Q: The target is restriction endonuclease subunit S from Escherichia coli.

Target sequence: MSWPMVSIESVAKVITGKTPPKADPNCFGGNIPFITPSELTDSDYLLKPETTLTEKGLATTKLIPKNSILVCCVGSLGKMAIADLPVATNQQINSVIFDDDKIYYRFGFYALKLLKNDLKKIAPSTT

Starting binder: MKYKIHIKFKDNATQEEIDAIREFGELYGIIKNGEPVEIDKKRLKKAMLNLSLFKDKLELEVEEV

Predicted starting complex, target first:
């Protein structure tokens, strides 16, 4: 039996985060975790963030569901983690949201991790 | 028609990958207590799609039962 052909973009939605207006303090201090690259663990949990959003803050961005894969798009290594609760993220993070009918998210996480490591092997002096 | 999926891990599979694949297999109902179980064609298709993400790490044998 031959393997099916699959690519990540055919089975996942990608959402880029957004920072609420910092000048509006009513956007911050609520119950919604606001994730930056500092909270990414390369594992299945997030560190506790320093910043949270209110519902007003969330309205300026998108809520990322539990079990999405958060990937840092800047810096040297593209740190990632599985979101263990619904969160918002800043603009440095792309959230990969797999179609539950197709891909089990833990497989998606390890597939993305494997892809990152292969790129480092080929070009160790670049990111 | 029913099927069983037999998974053999290649030498380059990490323990994390092995554990994830086994967890998926148990959760999705293609193995039980580490043993292949009979599944229908719909479940076979979804299992093959997920396992294809790790095609360089494992070999499959699909048994038609």
């Amino acid at each position: 039996m031959s393997w099916p052909m699959v690519s990540i973009e055919s089975v996942a939605k990608v959402i880029t985060g957004k920072t609420p207006p910092k000048a509006d303090p009513n956007c911050f201090g609520g119950n919604i975790p606001f994730i930056t690259p500092s909270e990414l663990t390369d594992s299945d949990y997030l560190l506790k963030p320093e910043t949270t959003l209110t519902e007003k803050g969330l309205a300026t961005t998108k809520l990322i569901p539990k079990n999405s894969i958060l990937v840092c798009c800047v810096g040297s290594l593209g740190k990632m983690a599985i979101a263990d609760l619904p969160v918002a993220t800043n603009q440095q993070i792309n959230s990969v949201i797999f179609d539950d009918d197709k891909i089990y998210y833990r497989f998606g996480f390890y597939a993305l991790k494997l892809l990152k490591n292969d790129l480092k092997k080929i070009a160790p002096s670049t990111t | 028609m029913k099927y069983k999926i037999h998974i053999k891990f290649k030498d380059n599979a990490t323990q994390e990958e092995i554990d994830a694949i086994r967890e998926f297999g148990e959760l999705y109902g293609i193995i039980k207590n580490g043993e292949p179980v009979e599944i229908d064609k719909k479940r076979l298709k979804k299992a093959m799609l997920n396992l294809s993400l790790f095609k360089d790490k494992l070999e499959l044998e699909v048994e038609e039962v």

A: Every structure and outcome here is computed, and none is measured.

Q: Would M48→K + L60→I make the binder better?

A: Probably, yes, by a wide margin, so this mutant becomes the running best. M48 in helix 2 lies against target M1 and W3, and L60 in strand 2 also meets W3. Neither replacement keeps a steady contact, but binder L27 now reaches target R106, and binder Y28 reaches target F107. Engaging that target helix may be worth more than holding the target's N-terminal end.

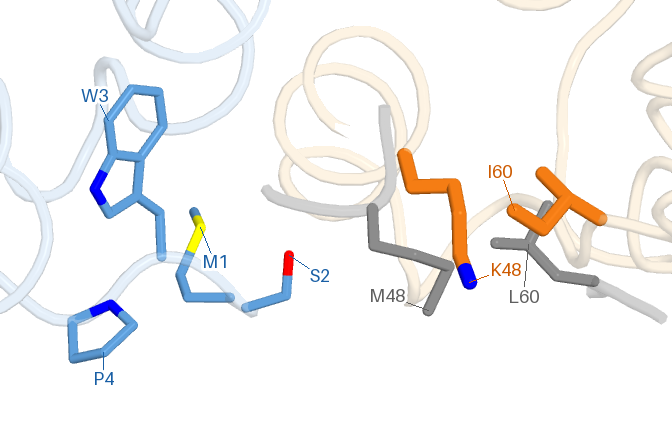
M48→K + L60→I near target M1 and W3, with old side chains gray, new ones orange and target residues blue. In every panel, a dashed line is a polar contact in that particular model; only those that persist from model to model count as bonds in the text.

Q: Is L27→V + L53→M expected to gain or lose affinity?

A: It is predicted to lose a great deal, so neither edit stays. In helix 1, the shorter V27 keeps target Y104 but loses R106. In helix 2, M53 keeps leucine's contacts with target I103, F107 and A111 but loses W3. Both replacements are hydrophobic, which suggests that reach or shape matters too.

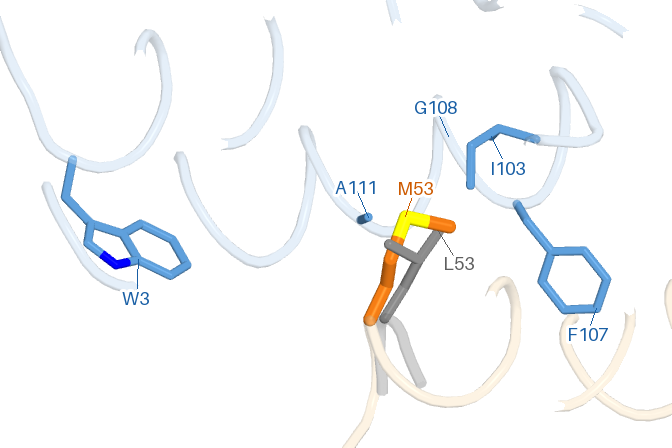
L53→M among target W3, I103, F107 and A111.

Q: Does K8→R + D40→T + K48→M render the binder less effective?

A: Yes, it is predicted to be far less effective, and is dropped. Position 8 in strand 1 and loop position 40 have no lasting contact either way. M48 regains target M1 and W3, while binder F24 loses target R106 and Y110. Methionine may draw the binder toward a poorer arrangement, though its effect is not isolated.

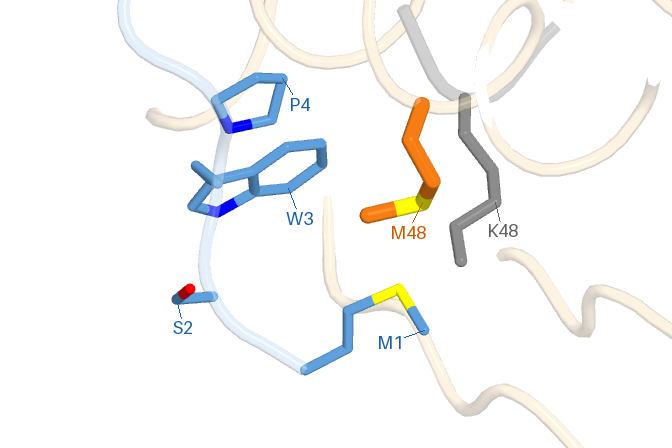
K48→M beside target M1 and W3.

Q: With E17→K + F24→H + L49→V, would you call the binder stronger or weaker?

A: Weaker, as modelled, so the running best stands. The binder shifts, and position 17 in helix 1 moves from target L114 to Y110. H24 keeps target F107 but trades R106 and Y110 for I103 and Y104, hydrogen bonding to the latter's backbone. In helix 2, V49 gives up target K102 and I103 and only grazes P4 and V6. Less hydrophobic bulk may let the binder slide.

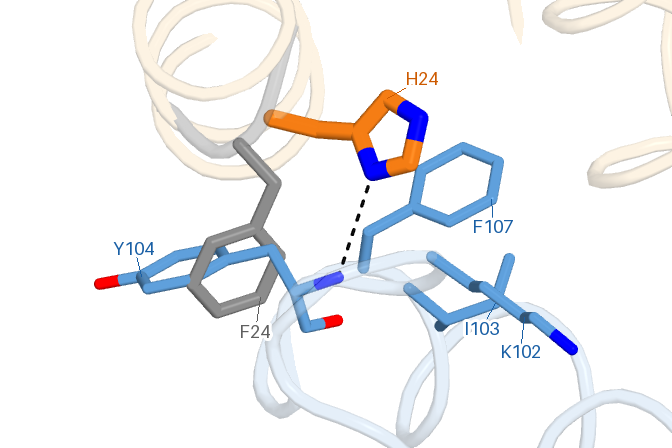
F24→H near target I103, Y104 and F107, with the old binder laid onto the new pose.

Q: Does A20→D + L49→F + D56→S bind more tightly or more loosely than the running best?

A: Much more loosely, by prediction, with no reliable placement, and it is discarded. Beforehand, A20 in helix 1 rests on target Y110, L49 meets target K102 and I103, and loop residue D56 has no steady partner. A charge against the tyrosine or a bulky ring at 49 could be responsible.

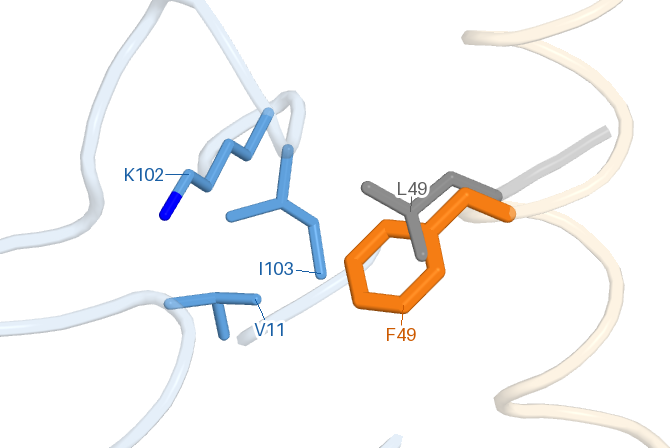
L49→F near target V11, K102 and I103.

Q: Would R43→K + K45→E + I60→T improve the binder?

A: Probably, yes, and this mutant becomes the running best. Positions 43 and 45 in helix 2 and 60 in strand 2 make no steady target contact before or after. The edits lower the net charge and make position 60 more polar, but the contacts do not explain the gain.

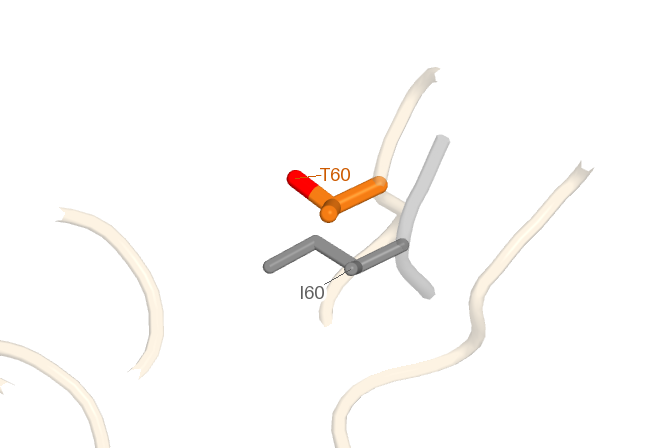
I60→T, with no target residue close enough to draw.

Q: Is G25→V + K46→N + L53→T predicted to gain or lose affinity?

A: It is expected to lose heavily, and is set aside with its position on the target uncertain. In the running best, G25 in helix 1 brushes target F107, while K46 in helix 2 hydrogen bonds to the target's D100 backbone and lies along D101 and K102. Valine may crowd the ring, asparagine may fall short, and threonine may cover L53's hydrophobic site poorly.

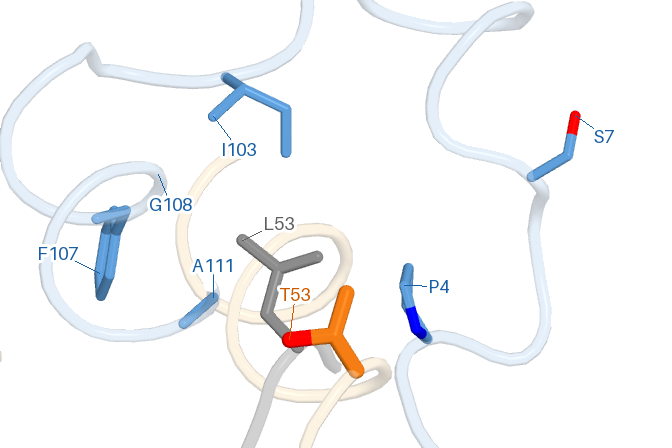
L53→T near target I103, F107 and A111.

Q: Does K46→E + N50→F + K55→S make binding less effective?

A: Yes, far less in the prediction, which yields no trustworthy complex, so the edits are dropped. N50 in helix 2 hydrogen bonds to the backbone of target K102 and Y104, which a phenyl ring cannot do. E46 would bring negative charge toward target D100 and D101, and serine may not reach target W3 as loop residue K55 does.

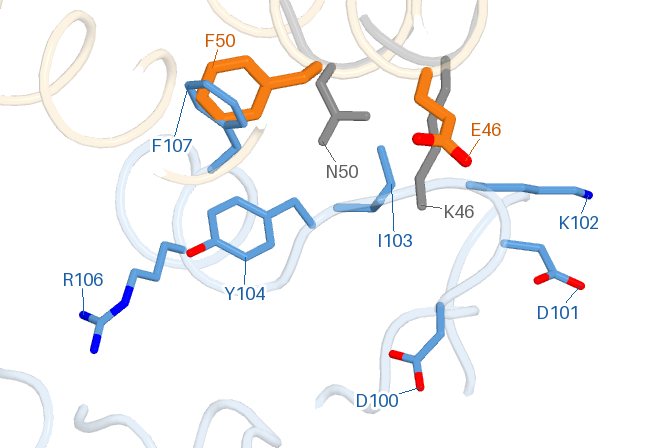
N50→F + K46→E laid onto the earlier pose, near target D100, D101, K102 and Y104.

Q: Would L49→Y + N50→L + L53→R give a stronger or weaker binder?

A: A much weaker one is expected, with no clear binding mode, and it is not kept. Leucine roughly matches N50 in size but lacks the amide for bonding to the target backbone. R53 would put a charge against hydrophobic target I103, F107 and A111, and Y49 may crowd target K102.

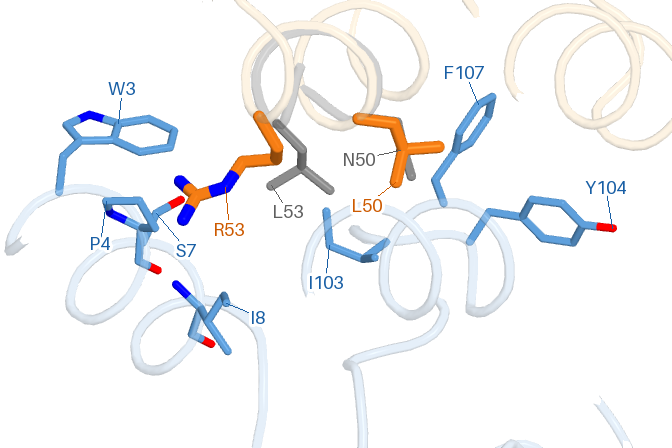
N50→L + L53→R laid onto the earlier pose, near target I103, Y104 and F107.

Q: Is binding tighter or looser with N50→P + L53→A?

A: Far looser, as computed, and no dependable pose emerges, so the running best stays. Proline removes N50's amide and may distort helix 2. Alanine probably leaves a gap where L53 meets target I103, F107 and A111.

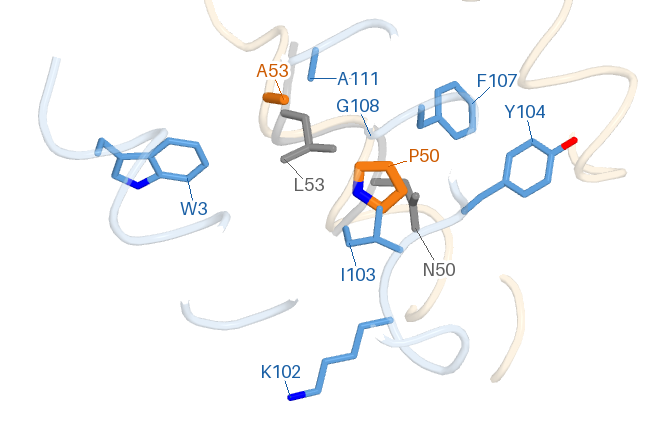
N50→P + L53→A laid onto the earlier pose, near target K102, I103, F107 and A111.

Q: Would F24→D + G25→P + Y28→F make the binder better?

A: Probably not; it looks far worse and is rejected. All three sit in helix 1. D24 forms a salt bridge with target R106 and keeps F107, but loses Y110. P25 presses on target F107, which glycine only skims, and F28 retains target Y104 and F107. Losing the ring at 24, or straining the helix with proline, may outweigh the salt bridge.

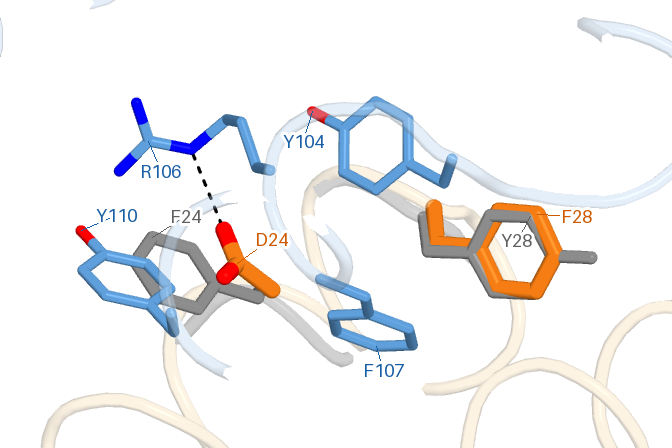
F24→D + Y28→F near target Y104, R106, F107 and Y110.

Q: Does E17→A + Y28→G + L51→I raise or reduce the predicted affinity?

A: It is predicted to reduce it sharply, leaving the complex unresolved, so none of these edits carries forward. In the running best, E17 touches target L114, Y28 covers target Y104 and F107, and L51 in helix 2 also meets F107. Glycine removes an aromatic surface and may loosen helix 1, though the other edits could contribute.

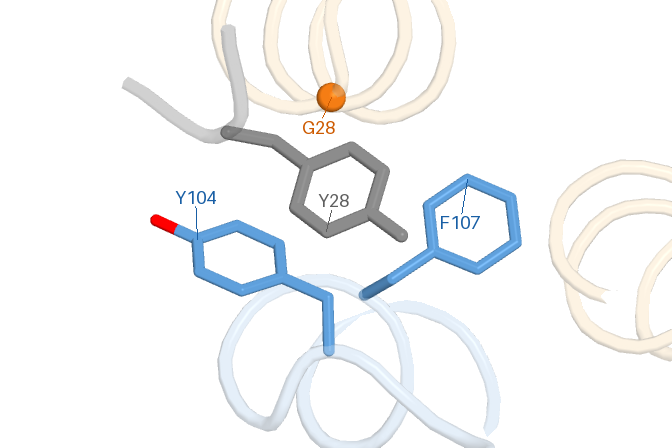
Y28→G beside target Y104 and F107.

Q: Does K46→N + S52→R leave the binder less effective?

A: Yes, much less by prediction; it finds no convincing fit and is dropped. Asparagine may lack K46's reach along target D100, D101 and K102. S52 in helix 2 has no steady contact, but a large arginine there could get in the way.

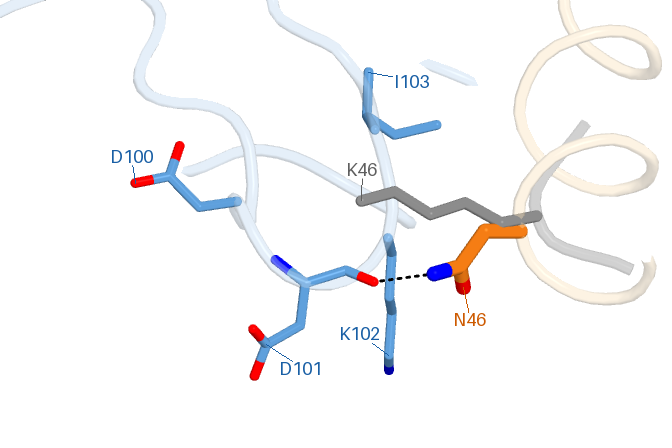
K46→N near target D100, D101 and K102.

Q: With E17→A + F24→Y, is the binder stronger or weaker?

A: Neither; predicted binding is comparable, and the running best is retained. Y24 meets target R106, F107 and Y110 just as phenylalanine does, suggesting that either ring fits. A17 touches target Y110 instead of L114. Elsewhere, binder K57 picks up target L114 and binder L27 loses target Y104.

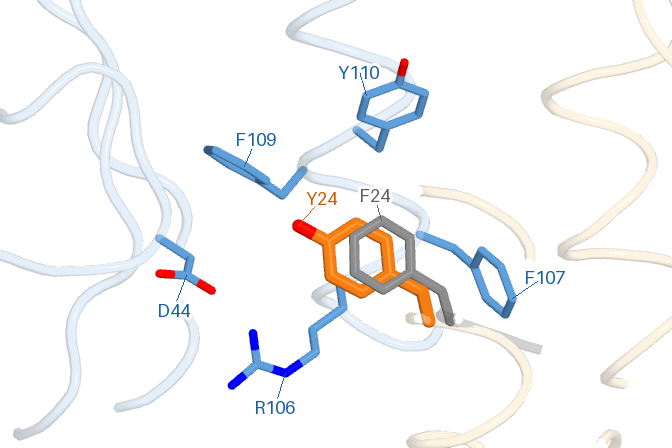
F24→Y among target R106, F107 and Y110.

Q: Does I21→V + F24→L + L53→Y hold the target more tightly or more loosely?

A: Far more loosely, as modelled, so it is discarded. I21 in helix 1 sits against target Y110, which valine hardly reaches. L24 keeps phenylalanine's partners. Y53 keeps target I103 but leaves F107 and A111 for W3 and V6, perhaps because its ring is too large for leucine's site.

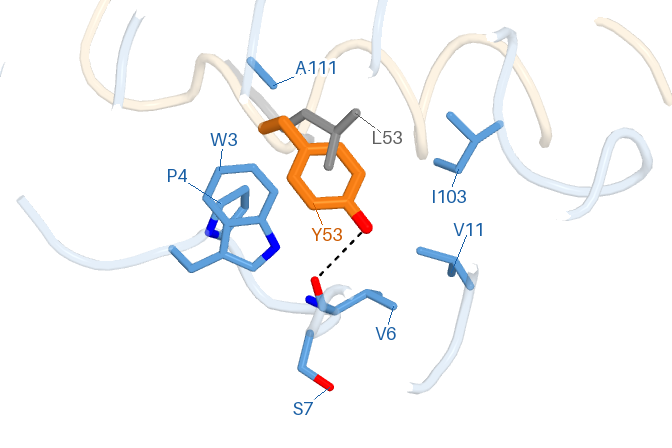
L53→Y near target W3, V6, I103 and A111.

Q: Would I21→T + L27→K + N50→Q be an improvement?

A: Probably not; it looks far worse, cannot be placed with confidence and is not kept. Polar side chains replace hydrophobic ones where I21 meets target Y110 and L27 meets target Y104 and R106, which may repel lysine. Glutamine preserves N50's amide, but its extra length may misalign the hydrogen bonds.

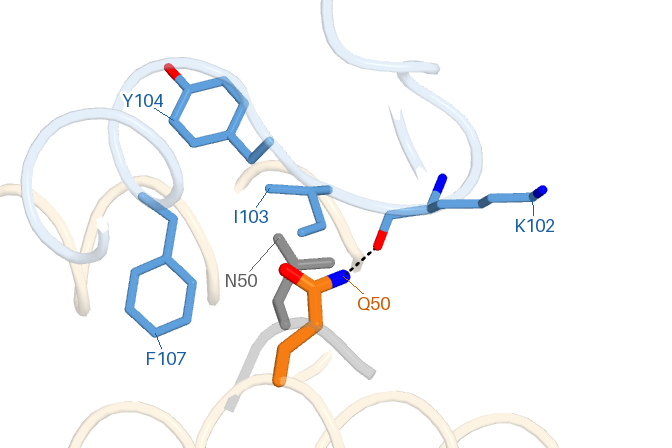
N50→Q near target K102, I103, Y104 and F107.

Q: Is I21→V + F54→M expected to gain or lose affinity?

A: A large loss is predicted, so both edits are dropped. F54 in helix 2 spans target F107, Y110, A111 and L114, whereas methionine keeps only L114. V21 moves from target Y110 to F107. Binder F24 also loses target R106 and Y110, and binder Y28 loses target F107, suggesting that the two helices depend on each other for their fit.

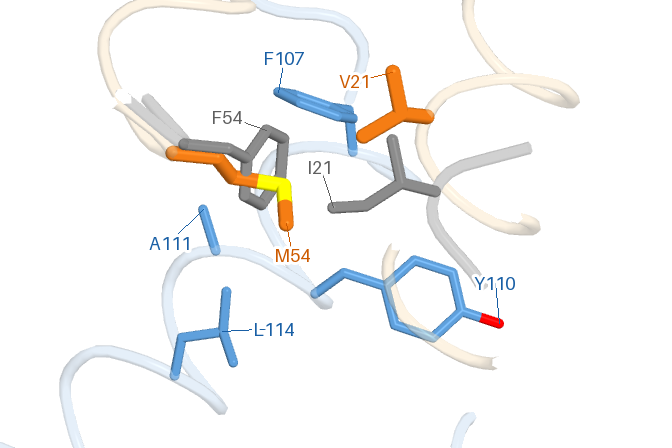
F54→M + I21→V near target F107, Y110, A111 and L114.

Q: Which design is best overall?

A: The one carrying R43→K + K45→E + M48→K + L60→T. It is predicted to be far better than the start, with a confidently modelled interface.

Its sequence: MKYKIHIKFKDNATQEEIDAIREFGELYGIIKNGEPVEIDKKKLEKAKLNLSLFKDKLETEVEEV

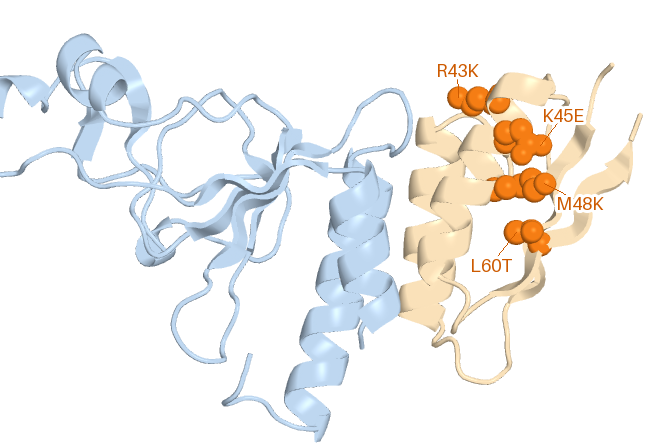
The whole final complex, target pale blue and binder pale orange, with side chains that differ from the start as orange spheres.

Q: What does this target want from a binder?

A: The predictions favor two helices covering the hydrophobic surface around target F107 and Y110. Helix 1 supplies a small A20, aliphatic I21 and L27, phenylalanine or tyrosine at 24, and aromatic Y28. Helix 2 supplies leucines at 49, 51 and 53 and aromatic F54, while the long K46 and the short amide of N50 hydrogen bond to the backbone of the neighbouring target loop. Binder positions 48 and 60 can be polar and need not touch the target.

Because the edits come in groups, each position's role is an inference. Still, the predictions argue against replacing the binder's K46, N50 or L53, trimming or charging its hydrophobic face, or putting proline in its helices.